Student: The target is a hydratase, with this sequence: MSELPAERPSGSFDPRAGAARLAAAWRKRTRLAELPPEERPADVAQAYALQAALQQAMGDGSVGWKIAGGSVNGLKASPHGAPLFGFLREPCVHPSGAVLAAPPASAVFTLEVEVALRFGRAAAPAEEPFDPAGMLDAAFLAVEVVCSRFVDRKAVGVPSFIGDDAGFHAFILGDPLPLGAASPLLGEPATLWHHDEQVGPALAGDDRTDPLQSMALFWRHAAQQRWSVPAGAIVSTGTLIKPWDTAGPGTYEGRLGAARVVFSIADIAV

The starting minibinder is: MTELERLFEALSEAEQAIYREHKDEYVAFRLEMRARGNAASLFLFSDEDYAEYQRRFSDLPPEVQVLLQLAYEEELAR

Modelled complex:
């Protein structure tokens, strides 16, 4: 069995119909079993063309990007040798303390505690080298909420999942973190708590995302995509915890040192 | 009937009143945050915005907060 379909000729793939289908599902809070065959991306290049078309179809802006699978072991497991990237849709970015609706019918949220890094100035990855000390001006503790528009995101394959914004649903921006390589928080475990119970244990070693390594991978990808990075853009660098896949209603808190990020999932049907 | 209308009708009368009281303020607040981010900075939740959001909205009933967010999303879709 192939993990990726054979690459189709470029220029024969029109992502607009698949993007419209995903956008409709996102807006209506419905889910898809799969894209129709003619709408499916055949490879990673078509996958990101589909993702870009989805961003255009949503049309309500982005504050930055998310990264998944950028740890050493995540990269080893990747069928294309790279992490997954998605955009952070503006209305889905929330302050700490936010309340989210329950997931769409038959879906579950996956929760990931992450470090988000902010660009203090605009940058052009295709035209300049990555200079984190000169480009980044803030760090934050954050939670990414993952909920694919596909009923079974693994069954549809990696290219379709990438096209579905790598499963992005919501993003909670929390307390600031010290910026810089000398920060003691970079070595501390991150955890997730549901009320008083820890539910998302820290990752360690080759399973743990290194935020600056993730940013370097982002830079390479953004250069390949010819993305512009606006001043103030945020990149969330990937999970520091074992993703919590069975999130139910209640209050959640991500923790890293003294930093906190808090949100709730309401018990309200959508 | 829109999803927002359906969810509003499921609220208690007390929650409906709270939603009506805060809807225009919430949408205006979020639109102003968005406009500041687009014009001067892309960081939507400055320390000041975060503190003000907490003060105005974070203690409202959870169901009302969900509907307030949906009202903002509907406004953006227009």
């Amino acid at each position: 069995m192939s993990e990726l379909p054979a690459e189709r000729p470029s220029g024969s793939f029109d992502p607009r119909a698949g993007a419209a289908r995903l956008a409709a599902a996102w807006r209506k809070r419905t889910r898809l079993a799969e894209l129709p065959p003619e709408e499916r991306p055949a490879d990673v290049a078509q996958a990101y063309a589909l993702q870009a078309a989805l961003q255009q179809a949503m049309g309500d802006g982005s504050v930055g990007w998310k990264i998944a699978g950028g740890s050493v072991n995540g990269l080893k497991a990747s069928p294309h040798g790279a992490p997954l990237f998605g955009f952070l849709r503006e209305p889905c970015v929330h302050p700490s303390g936010a309340v989210l609706a329950a997931p769409p019918a038959s879906a579950v949220f996956t929760l990931e505690v992450e470090v988000a890094l902010r660009f203090g100035r605009a940058a052009a990855p295709a035209e300049e080298p990555f200079d984190p000390a000169g480009m980044l001006d803030a760090a934050f503790l954050a939670v990414e909420v993952v909920c694919s528009r596909f009923v079974d995101r693994k069954a549809v394959g990696v290219p379709s999942f990438i096209g579905d914004d790598a499963g992005f649903h919501a993003f909670i921006l929390g307390d600031p973190l010290p910026l810089g390589a000398a920060s003691p928080l970079l070595g501390e475990p991150a955890t997730l708590w549901h009320h008083d119970e820890q539910v998302g244990p820290a990752l360690a070693g080759d399973d743990r995302t290194d935020p600056l390594q993730s940013m370097a991978l982002f830079w390479r990808h953004a250069a390949q995509q010819r993305w512009s990075v606006p001043a103030g853009a945020i990149v969330s660098t990937g999970t520091l915890i074992k993703p919590w896949d069975t999130a139910g209603p209640g209050t959640y808190e991500g923790r890293l040192g003294a930093a906190r990020v808090v949100f709730s999932i309401a018990d309200i049907a959508v | 009937m829109t999803e927002l209308e359906r969810l509003f009708e499921a609220l208690s009368e007390a929650e409906q009143a709270i939603y009506r009281e805060h809807k225009d303020e919430y949408v205006a607040f979020r639109l102003e945050m968005r406009a500041r981010g687009n014009a001067a900075s892309l960081f939507l939740f400055s320390d000041e915005d975060y503190a003000e959001y907490q003060r105005r909205f974070s203690d409202l009933p959870p169901e009302v907060q969900v509907l307030l967010q949906l009202a903002y999303e509907e406004e953006l879709a227009r």

Tutor: Every structure and binding change here is a computed prediction, not a measurement.

Student: Suppose we introduce S41K into the binder. What happens to binding?

Tutor: Predicted binding decreases. Loop residue S41 has no lasting contact, whereas lysine reaches target A231 and forms a backbone hydrogen bond with G232. These added contacts don't explain the decline. The starting design remains the reference.

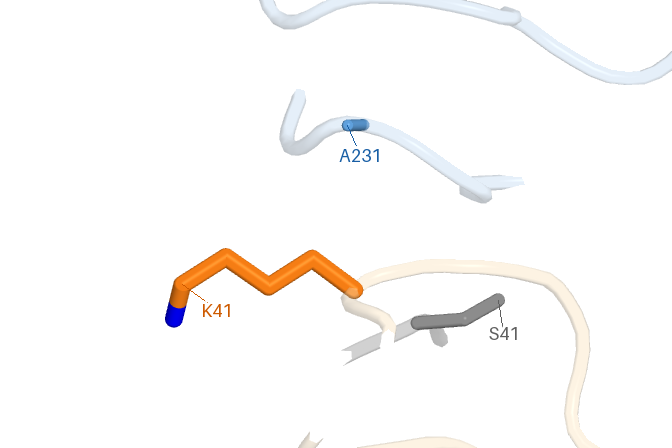
S41K beside target A231, with the old side chain gray, the new one orange and target residues blue. Throughout, dashed lines are the polar contacts of just the one model drawn; only those that persist from model to model count as bonds in the text.

Student: Is Q65E/E73Q beneficial, detrimental or neutral?

Tutor: Strongly detrimental, by prediction, with no reliable placement of the binder. In the reference, helix 4 rests Q65 against target V99 and pairs E73 with target R29. Putting a charge beside valine or weakening that salt bridge could each hurt, but the pair can't separate them.

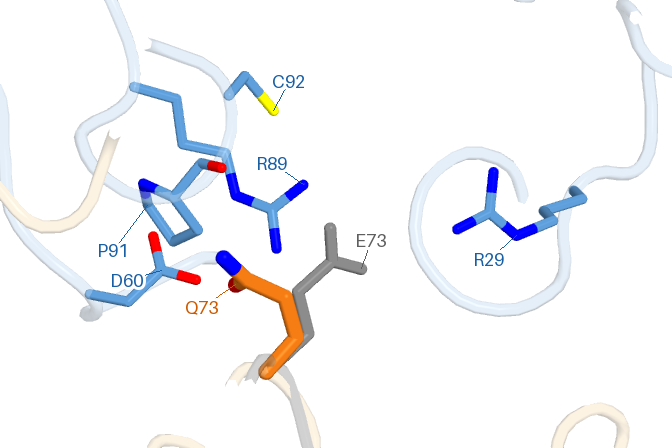
E73Q, laid onto the earlier pose, near target R29, D60, R89, P91 and C92.

Student: What affinity change is expected for R30M?

Tutor: A large predicted decrease, again without a dependable pose. R30, in helix 2, only brushes target E90, P91 and V93, so direct contacts explain little. Its positive charge may matter near the acidic E90.

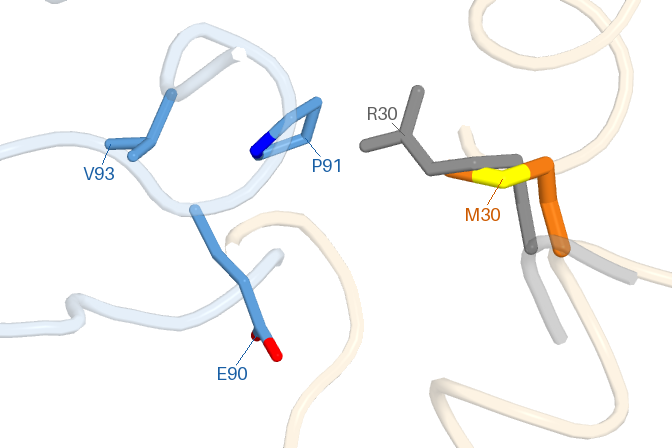
R30M near target E90, P91 and V93.

Student: Does Q65Y make a better or a worse binder?

Tutor: A worse one, as modelled. Tyrosine meets target V99 just as glutamine does, but the binder shifts. Despite some new contacts, its Q69 loses a hydrogen bond to the target's P91 backbone, and its F45 leaves P95. The ring may be too bulky here.

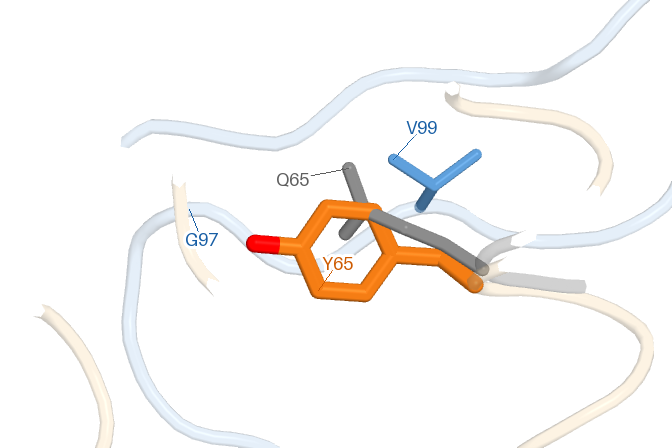
Q65Y beside target G97 and V99.

Student: What happens to binding with I18L/F43A?

Tutor: Predicted binding increases. Position 18, in helix 2, stays off the interface. In the loop, F43 lies against target L173 and I234, whereas alanine touches R118. Binder R30 gains a salt bridge to target E90 and a hydrogen bond to the V93 backbone. A smaller residue may let the loop settle differently, though neither mutation is isolated. This variant becomes the reference.

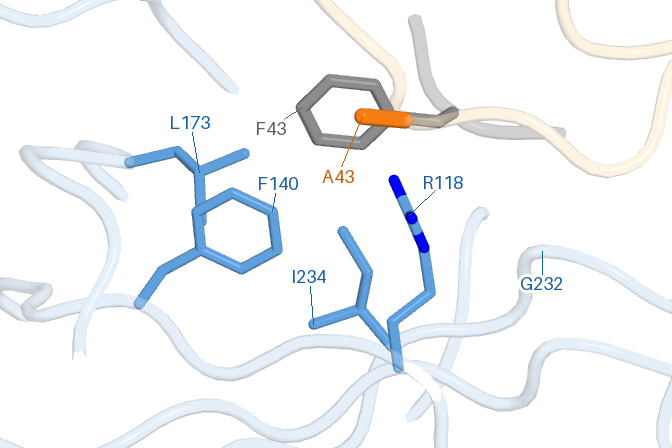
F43A among target R118, F140, L173, G232 and I234.

Student: Which label fits L7S/R30A/R34K?

Tutor: Severely detrimental in the prediction, which finds no convincing pose. L7, in helix 1, only grazes target I268 and A269. However, both helix 2 arginines form salt bridges with target E90, and they hydrogen-bond to the backbone, R30 at V93 and R34 at D60. Alanine can do neither, and lysine offers fewer hydrogen bonds. Disrupting this network is a plausible cause, consistent with R30M.

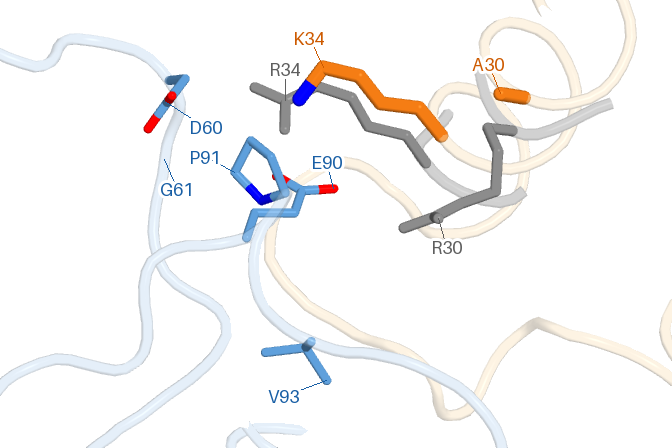
R34K and R30A near target D60, G61, E90, P91 and V93.

Student: What change is expected from S41K on this reference?

Tutor: None to speak of in predicted affinity. Serine skims the target around G232, and lysine only skims A231. Binder A43 gains contacts while R30, L44 and F45 lose some, perhaps an even trade. Lysine helps in neither background, and the reference stands.

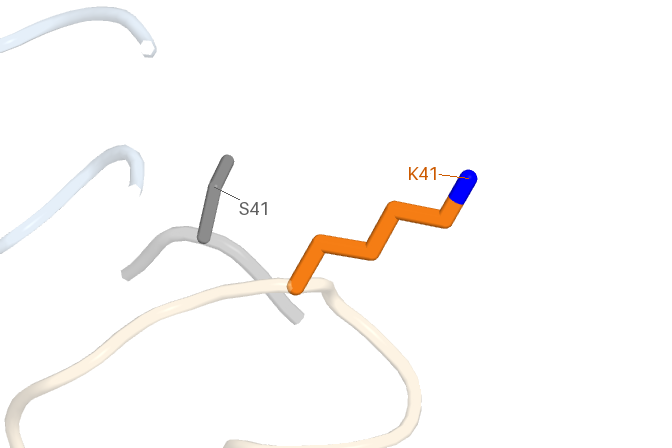
S41K, with the old binder laid onto the new pose and no target residue close enough to draw.

Student: Is the binder better or worse with N38R?

Tutor: Worse, according to the prediction. Loop residue N38 has no regular partner, and arginine forms a salt bridge with target E90. But binder R30 loses its own bridge to E90, and R34 its bond to the target's D60 backbone. The newcomer seems to compete for an occupied site.

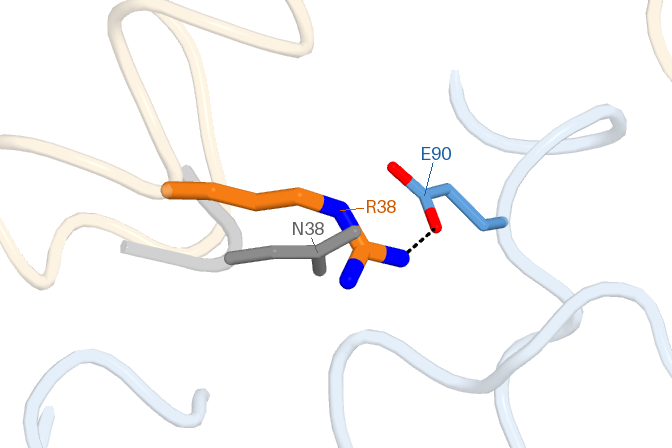
N38R beside target E90.

Student: Suppose we try R34H/Y50K. How does binding respond?

Tutor: Predicted binding stays put. Histidine replaces the salt bridge to target E90 with a hydrogen bond and still touches D60. In helix 3, Y50 lies against target P95 and S96, while lysine instead bonds to the G174 backbone. Both positions appear to tolerate alternatives, although opposing effects could cancel. Neither mutation is kept.

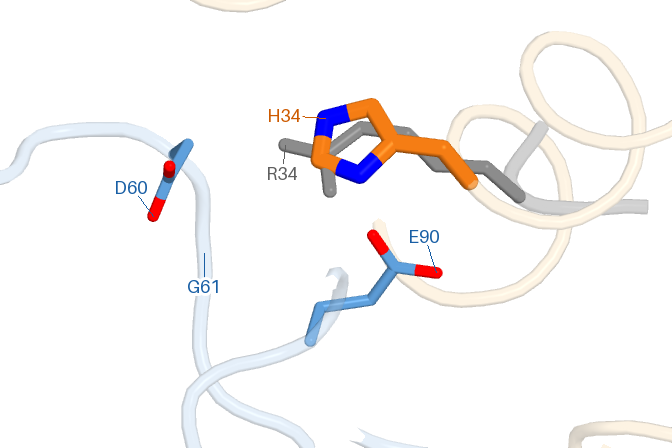
R34H near target D60, G61 and E90.

Student: Is A43R/L76E beneficial, detrimental or neutral?

Tutor: Detrimental, as computed. A43 touches target R118, and arginine loses that contact. L76, in helix 4, covers target D60 and P91; glutamate keeps P91 but brings a negative charge close to E90. Binder R34 also loses its bond to the D60 backbone. Repulsion is plausible, though either mutation could contribute.

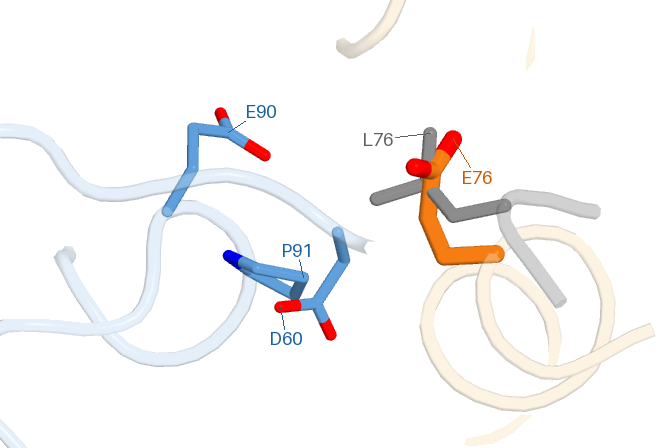
L76E near target D60, E90 and P91.

Student: What should we expect of affinity with A39N/L42P/D59N?

Tutor: A predicted increase. Loop positions 39 and 59 make no lasting contacts before or after. L42 only brushes target R118 and G232, but proline sits against P95 in a shifted pose. Binder A40 and S41 engage target E90 and L7 meets I268, while R30 and L44 lose their hold on V93. Proline may stiffen the loop usefully, but the credit belongs to the set, which enters the reference.

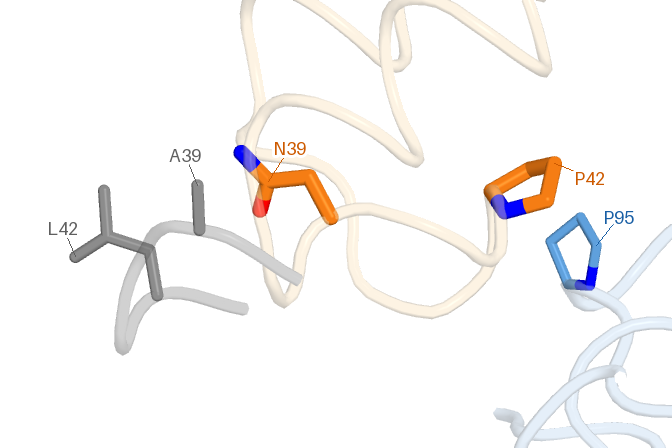
L42P and A39N near target P95, with the old binder laid onto the new pose.

Student: Does E73A give a better or a worse binder?

Tutor: A much worse one, the prediction says. Here E73 only grazes target P91, and alanine sits closer against it, yet the binder loses hydrogen bonds from Q69 to P91 and from S41 to E90. The local contacts don't explain so large a drop. Since E73 pairs with target R29 in the starting design, its charge may matter, which would also fit Q65E/E73Q.

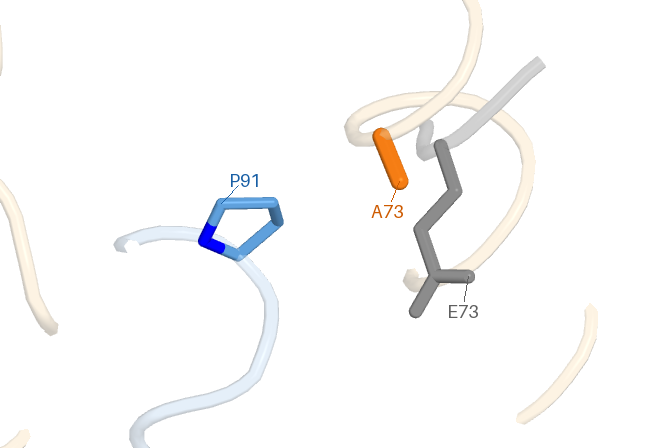
E73A beside target P91.

Student: What does A77W do to binding?

Tutor: Predicted binding increases. Near the end of helix 4, alanine touches only target R27. Tryptophan spreads across W26, R27, M58, D60, P91 and C92, with hydrogen bonds to R27 and D60. Binder E3 gains a salt bridge with target R29, though R30 and Y72 lose their bonds to E90. The large ring probably fills space that alanine leaves empty. This is the new reference.

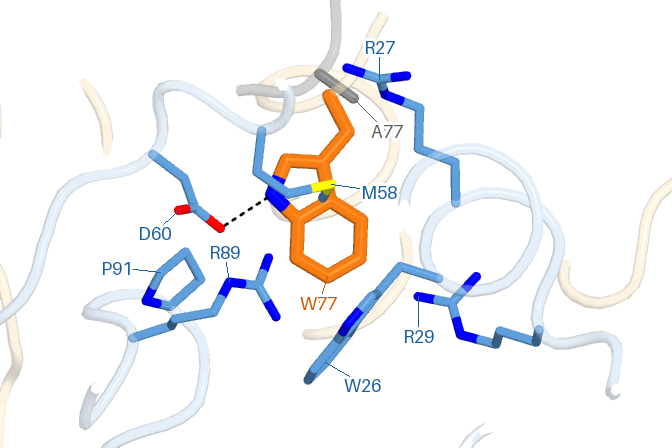
A77W among target W26, R27, R29, M58, D60, R89 and P91.

Student: How would you label L7P/E63L/Y72L?

Tutor: Neutral, by prediction. Positions 7, in helix 1, and 63, in helix 4, touch target I268 before and after, while position 72 gives up only a faint contact with P91. Gains and losses elsewhere seem to balance, suggesting a forgiving edge. The reference is unchanged.

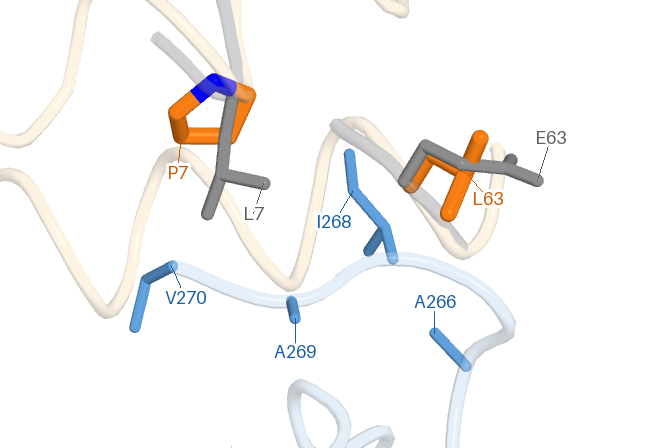
L7P and E63L near target A266, I268, A269 and V270.

Student: What affinity change is expected for E3W/Y50M/L70E?

Tutor: Essentially none is predicted. In helix 1, tryptophan trades E3's salt bridge to target R29 for contact with R29, P104 and V270. Position 70, in helix 4, goes from leaning on R29 to forming that bridge itself, and methionine keeps Y50's contact with target P95. Binder W77 loses some contacts, so the gains may be offset. These mutations are not kept.

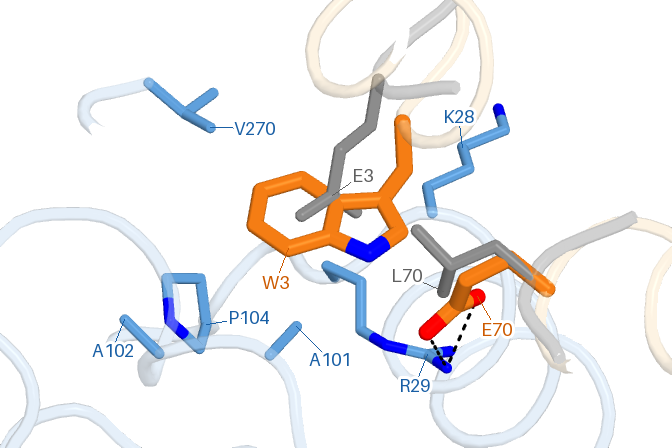
E3W and L70E near target K28, R29, A101, A102, P104 and V270.

Student: Which design is best overall?

Tutor: The one carrying I18L/A39N/L42P/F43A/D59N/A77W, predicted to bind far better than the start, with a confidently modelled interface: MTELERLFEALSEAEQALYREHKDEYVAFRLEMRARGNNASPALFSDEDYAEYQRRFSNLPPEVQVLLQLAYEEELWR

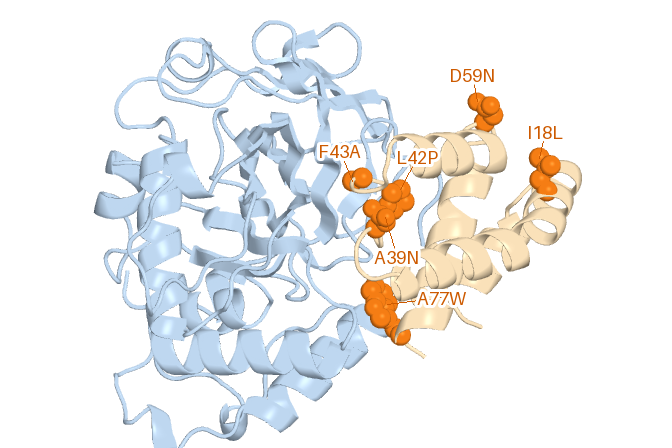
The final complex, with the target pale blue, the binder pale orange and side chains that differ from the start as orange spheres.

Student: So what does this target want from a binder?

Tutor: The predictions favor a helix 4 with tryptophan at 77 against target W26, R27, M58 and P91, and glutamate at 73 facing R29. Alongside them, Q69 bonds to the target's P91 backbone, L76 covers D60 and P91, and nonpolar V66 meets V99 through A101 and I268.

In helix 2, they favor keeping R30, even though it makes no lasting contact in the final design, and a hydrogen-bond donor at 34 for target E90. In the loop, compact P42 and A43 suit the surface around target P95, though each arrives with other mutations.

They disfavor removing the charge at 30 or 73, tyrosine at 65, and an extra arginine at 38 crowding target E90. Lysine at 41 offers nothing, and an acid at 76 is suspect. A new contact seems to help only when the rest of the interface can accommodate it.